Designing an antibody Fv against COG1872

The target is COG1872, from a hydrothermal vent metagenome: MQREKSSHSDSPTKNYLSPAPDKAGIYLKVILQPGASKEMIVGPYQGSLKVKVNSRPVEGAANKNLVALISKSMHVAKSSIVIKQGKTSRSKVLLIKGITMNEADKYIDAVIAKSNR

The starting Fv, numbered sequentially along each chain: VH: QVQLVQSGAEVKETGESLNISCKVSGNNFTKYALSWVRQMPGNGLEWMGRIYPGKSEINYRPSFQGHVTISADKSTSTAYLQWRSLKASDTAMYYCARLLFAEDWDEEFNEEDLIWGQGTMVTVSS VL: EIVMTQSPLTLPVTPGAPASISCRSSQSLLDSDGVGLLDWYLQKPGQSPQLLIYLTMVRLSGVPDRFSGSGSGTDFTLKISRVEAEDVGVYYCMQSGSGNDFGQGTRLEIK

All structures and binding outcomes here are computed predictions, and none comes from an experiment.

Step 1. Problem: VL L55 rests against target Y27, and VL L60 grazes target K29. Is predicted binding increased, decreased or unchanged by VL L55V+L60V? Solution: Greatly decreased, so the starting design remains the current lead. No reliable pose emerges. Valine may be too short to reach target Y27, but either replacement could be responsible.

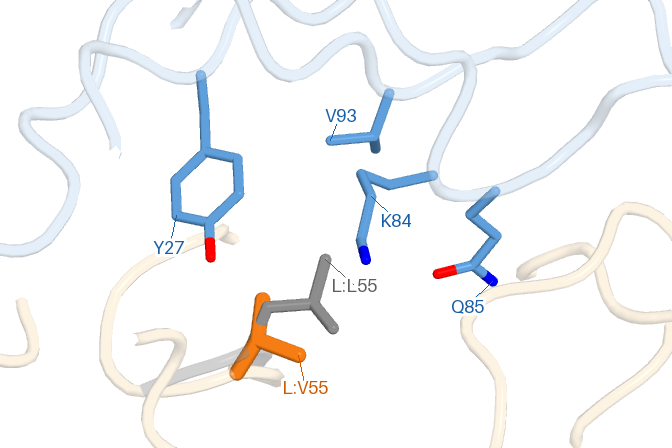
VL L55V near target Y27, K84, Q85 and V93, with the old side chain gray, the new one orange and target residues blue. Only one of the repeated predictions is pictured each time, with dashes for its possible hydrogen bonds; the text goes by what most predictions agree on, which may be fewer bonds.

Step 2. Problem: VH F109 lies against target Q85, G86, S91 and V93, and its backbone hydrogen-bonds to target S89. VL L60 skims target K29. Summarise the expected consequence of VH F109Y + VL L60F. Solution: Sharply reduced binding, and the pair is dropped. The complex cannot be modelled with confidence. Perhaps the site around the ring has no room for a hydroxyl.

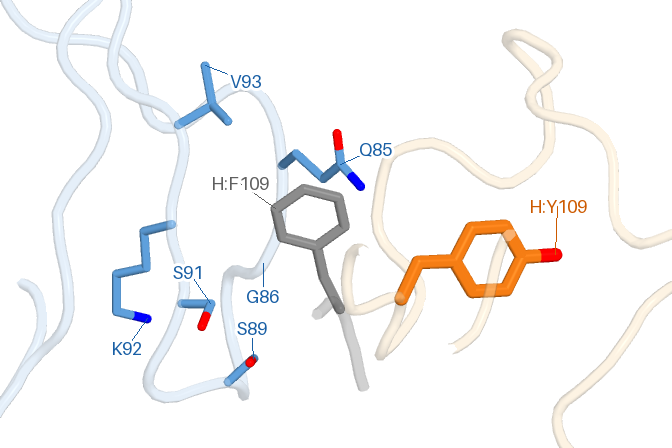
VH F109Y among target Q85, G86, S89, S91 and V93.

Step 3. Problem: VL G34 just reaches target P21, and VL S61 hydrogen-bonds to target K29. Does VL G34P+S61R favour or disfavour modelled binding? Solution: It strongly disfavours it, and the current lead stays. There is no trustworthy pose to inspect. Proline could strain the loop, and arginine could repel the target lysine.

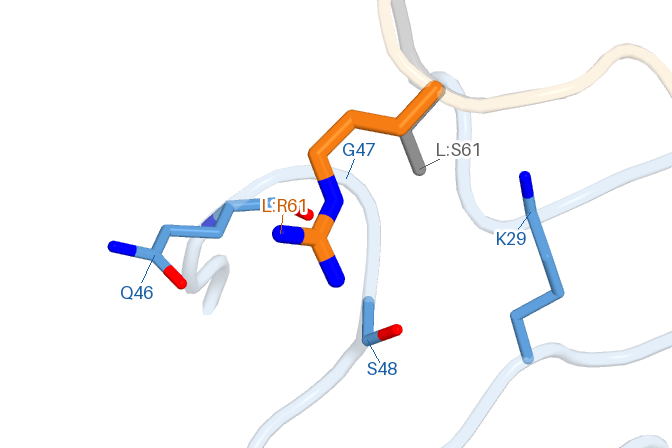
VL S61R, laid onto the earlier design's pose, near target K29, Q46, G47 and S48.

Step 4. Problem: VH P53 has no stable target contact, while VL M57 leans on target P19, A20 and P21. Would you expect VH P53A + VL M57S to improve or spoil binding? Solution: It improves predicted binding greatly and becomes the current lead. VL S57 hydrogen-bonds through its backbone to target S18 and also bonds to the backbone of target P19. A small polar residue probably lets the loop settle closer. VH A53 still has no stable contact, but could help indirectly.

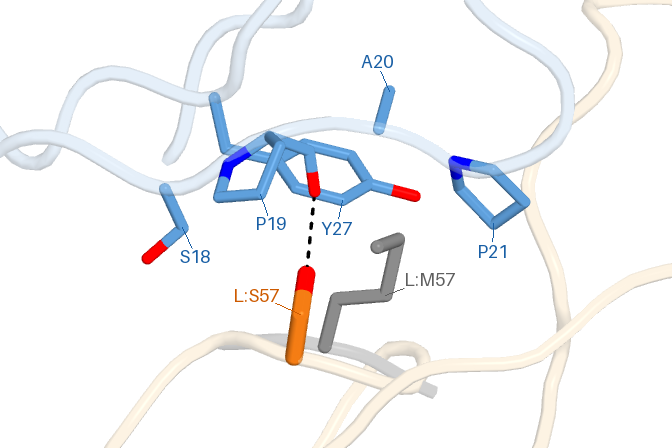
VL M57S beside target S18, P19, A20 and P21.

Step 5. Problem: VH E108 brushes target T88 and S89, and VL S57 bonds to target S18 and P19. Classify the effect of VH E108M + VL S57K on computed binding. Solution: Greatly decreased, and neither is kept. No dependable pose is found. A long, charged lysine plausibly fails to fit where serine sits.

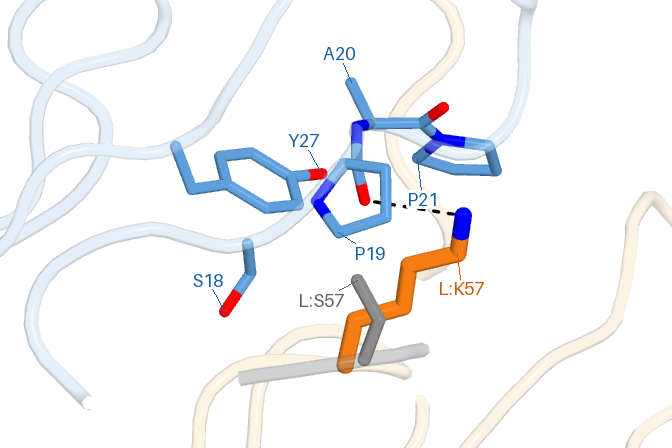
VL S57K beside target S18, P19, A20 and P21.

Step 6. Problem: VL Y54, in the framework, contacts target V93, and the VL R59 backbone bonds to target K29. What is the consequence of VL Y54I+R59F? Solution: Much weaker predicted binding, so the current lead stands. VL I54 loses steady contact, while VL F59 keeps the backbone bond and meets target N15. New packing, of VH W105 on target Q85 and VL V58 on target V93, apparently cannot make up for the missing tyrosine or arginine.

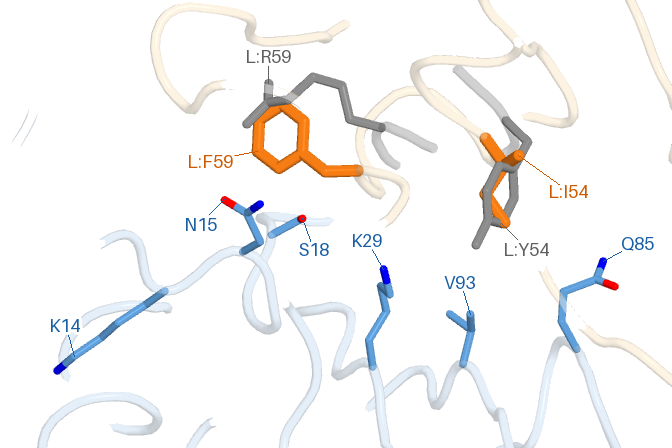
VL Y54I+R59F with target N15, K29, Q85 and V93.

Step 7. Problem: The VH E107 backbone bonds to target T88, and VL L30 grazes target D22. Does VH E107T + VL L30D favour binding or disfavour it? Solution: The prediction disfavours it, and the pair is discarded. VH T107 only skims target T88 and S89, and VL D30 has no stable contact. VH F101 and W105 gain contacts, but VL V35 leaves target K84 and VL S61 loses its bond to target K29, suggesting a shift across the interface.

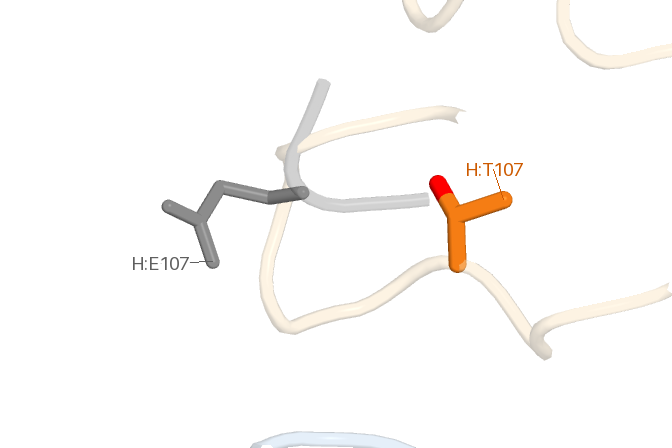
VH E107T, with the old binder laid onto the new pose and no target residue close enough to draw.

Step 8. Problem: In the current lead, VH E103 forms a salt bridge with target K84, and VL Y54 contacts target V93. Does VH E103G + VL Y54I tend to improve or spoil binding? Solution: It seems to do neither in the prediction, and is not adopted. The bridge disappears and VL I54 merely brushes target Q85 and V93, though VL V58 picks up packing on the latter. This hints that VL R59F drives the loss in step 6.

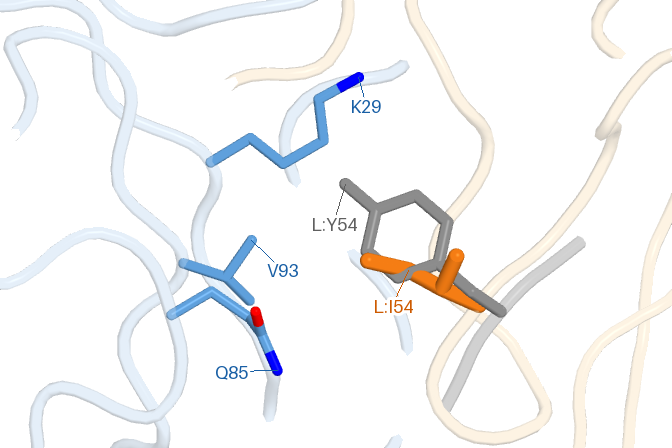
VL Y54I near target K29, Q85 and V93.

Step 9. Problem: VH Y32 makes no lasting target contact, and VH L100 just reaches target Q85. How would you classify the effect of VH Y32H+L100R? Solution: Predicted binding is increased, and this becomes the current lead. Neither new residue gains a contact. Instead, backbone-to-backbone hydrogen bonds appear from VH D106 to target G86 and K87, and from VH E107 to target K87. One or both replacements may shape CDR-H3 to pair with this target loop.

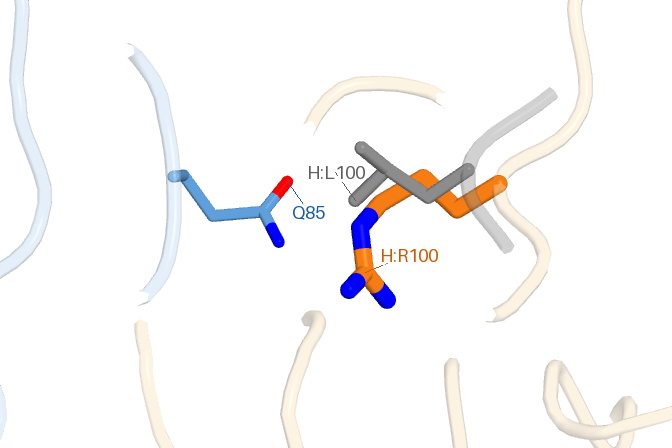
VH L100R near target Q85.

Step 10. Problem: VH F109 sits among target Q85, G86, S91 and V93, and VL D31 makes a salt bridge with target K84. Sum up the modelled effect of VH F109V + VL D31L. Solution: Severely reduced binding, and the current lead holds. No credible pose results. Losing the large ring, the charge pair or both is the likely cause.

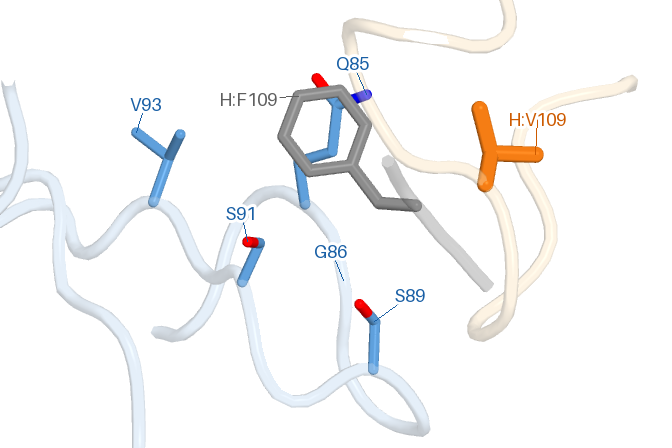
VH F109V among target Q85, G86, S89, S91 and V93.

Step 11. Problem: VH W105 shares a backbone hydrogen bond with target G86, while VL L37 has no steady target partner. Is binding favoured or disfavoured by VH W105E + VL L37Y? Solution: Disfavoured, as computed, so both are set aside. VH E105 only skims target K84 through K87, and VL Y37 grazes target K84. VH D106 loses its backbone pairing and VL R59 its bond to target N15. The tryptophan may help hold CDR-H3 in shape.

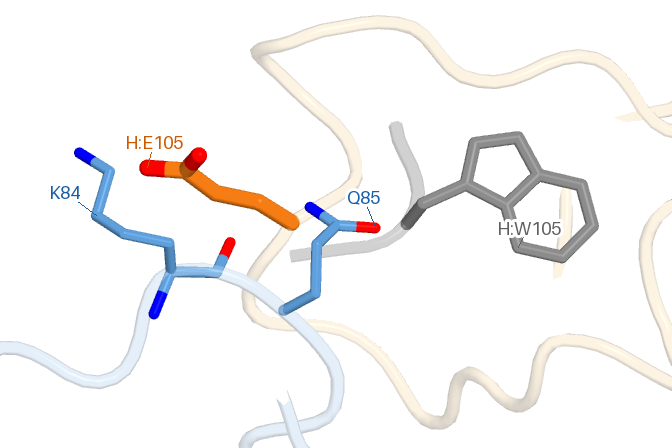
VH W105E near target K84 and Q85.

Step 12. Problem: VL D33 forms a salt bridge with target K84, and VL L55 rests on target Y27. Can you say whether VL D33G+L55Y improves or spoils binding? Solution: It badly spoils predicted binding and is rejected. VL Y55 touches target Y27, K84, Q85 and V93 and hydrogen-bonds to that glutamine, while VL G33 only brushes target L95 and K97. The lost bridge may outweigh the added contacts, or the tyrosine may crowd the site.

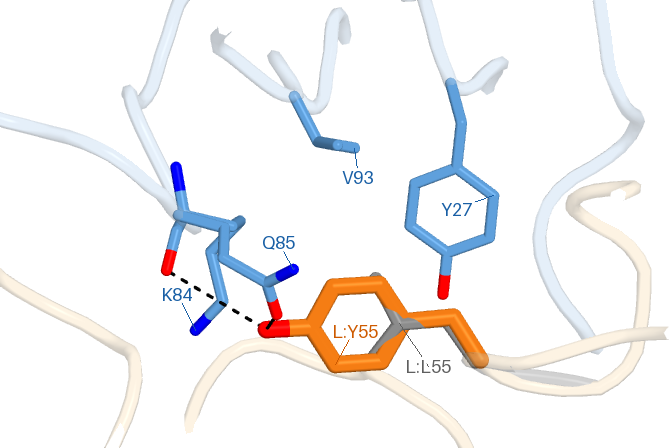
VL L55Y with target Y27, K84, Q85 and V93.

Step 13. Problem: VH E107 pairs with the backbone of target K87 and T88 and leans on that lysine. VL R59 bonds to target N15 and K29. Does VH E107L + VL R59H leave binding increased, decreased or unchanged? Solution: Decreased in the model, so the current lead remains. Only their backbone bonds to target T88 and K29 survive. VH D106 also loses its pairing and VH F109 leaves target V93, suggesting a loosened CDR-H3.

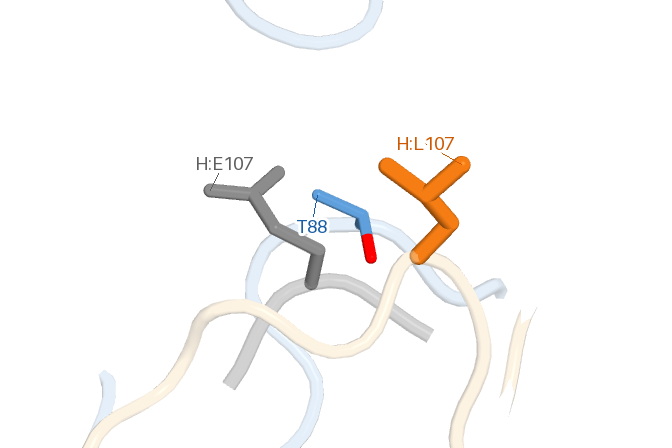
VH E107L near target T88, with the old binder laid onto the new pose.

Step 14. Problem: VH E107 holds target K87 and T88, while VH E108 skims target T88 and S89. Summarise what VH E107L+E108D does. Solution: Predicted binding is reduced, and the pair is dropped. VH L107 keeps target K87 but loses the bonds to T88, which VH D108 only grazes. VL L55 gains a backbone bond to target Y27, but VH F109 leaves target G86 and VL R59 leaves target N15. The loop may need its glutamates to sit properly.

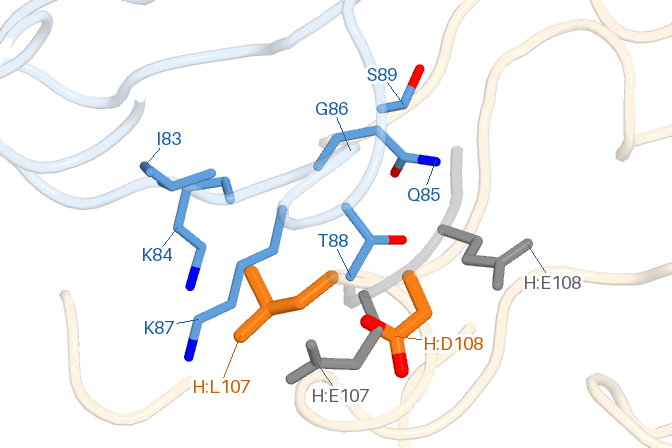
VH E107L+E108D along target I83 through S89.

Step 15. Problem: VH E107 bonds to target K87 and T88, and VL S57 to target S18 and P19. Does VH E107D + VL S57L favour or disfavour computed binding? Solution: It strongly disfavours it, and neither is kept. VH D107 retains the backbone bonds but no longer lies against target K87. VL L57 spreads over target S18 through P21 and Y27 without serine's hydrogen bonds. As with methionine, bulk seems a poor substitute for those bonds.

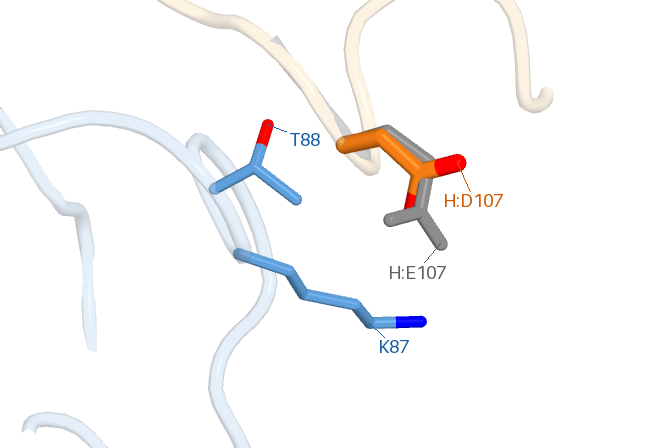
VH E107D beside target K87 and T88.

Step 16. Problem: VL V35 lies against target Y27 and K84, and VL R59 bonds to target N15 and K29. Would VL V35E+R59N tend to improve or spoil binding? Solution: It spoils modelled binding severely, and the current lead stays. VL E35 contacts target P21, Y27 and L95 and hydrogen-bonds to the tyrosine, but leaves K84. VL N59 loses target N15, VL S61 loses target Q46, and VH F109 loses target G86. A charge on a largely nonpolar patch may be costly, as may removing the arginine.

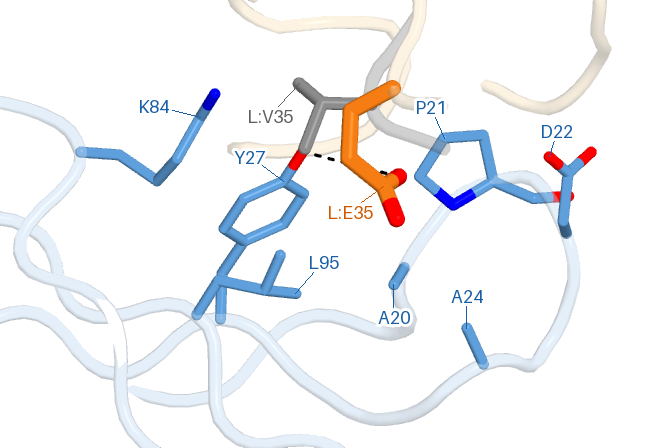
VL V35E among target P21, Y27, K84 and L95.

The best design comes from step 9. It carries VH Y32H+P53A+L100R and VL M57S, has a confidently modelled interface, and is predicted to bind far better than the start: VH: QVQLVQSGAEVKETGESLNISCKVSGNNFTKHALSWVRQMPGNGLEWMGRIYAGKSEINYRPSFQGHVTISADKSTSTAYLQWRSLKASDTAMYYCARLRFAEDWDEEFNEEDLIWGQGTMVTVSS VL: EIVMTQSPLTLPVTPGAPASISCRSSQSLLDSDGVGLLDWYLQKPGQSPQLLIYLTSVRLSGVPDRFSGSGSGTDFTLKISRVEAEDVGVYYCMQSGSGNDFGQGTRLEIK

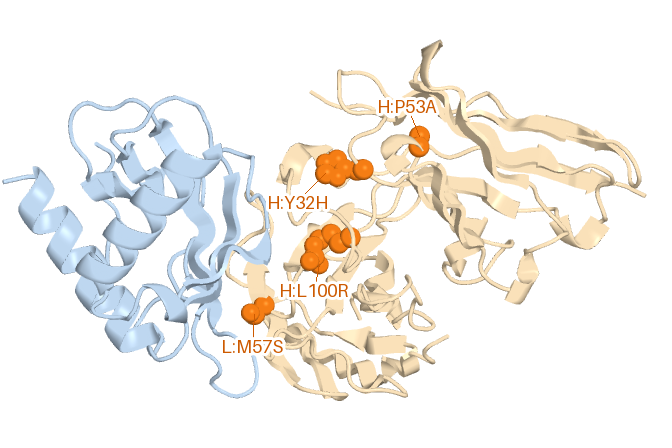
The whole final complex, target pale blue and binder pale orange, with side chains that differ from the start as orange spheres.

What, then, does this target want? The predictions favour a CDR-H3 whose VH W105, D106 and E107 pair with the backbone of target G86 through T88, with phenylalanine at VH 109 against target Q85, G86, S91 and V93. Histidine at VH 32 and arginine at VH 100, tested only together, appear to support that pairing indirectly.

They also favour acidic partners for the target's lysines, VL D31 and D33 for K84 and VH E111 for K29, and the modest hydrophobic side chains of VL V35, L55 and V58 around target Y27. Small, polar serine fares best at VL 57, and arginine at VL 59, although contacts only partly explain the latter.

Since every replacement has a companion, individual blame is an inference. Still, the predictions argue against bulk at VL 57, charge at VL 35, replacing VH E107 or F109, and giving up established hydrogen bonds merely to touch more of the target.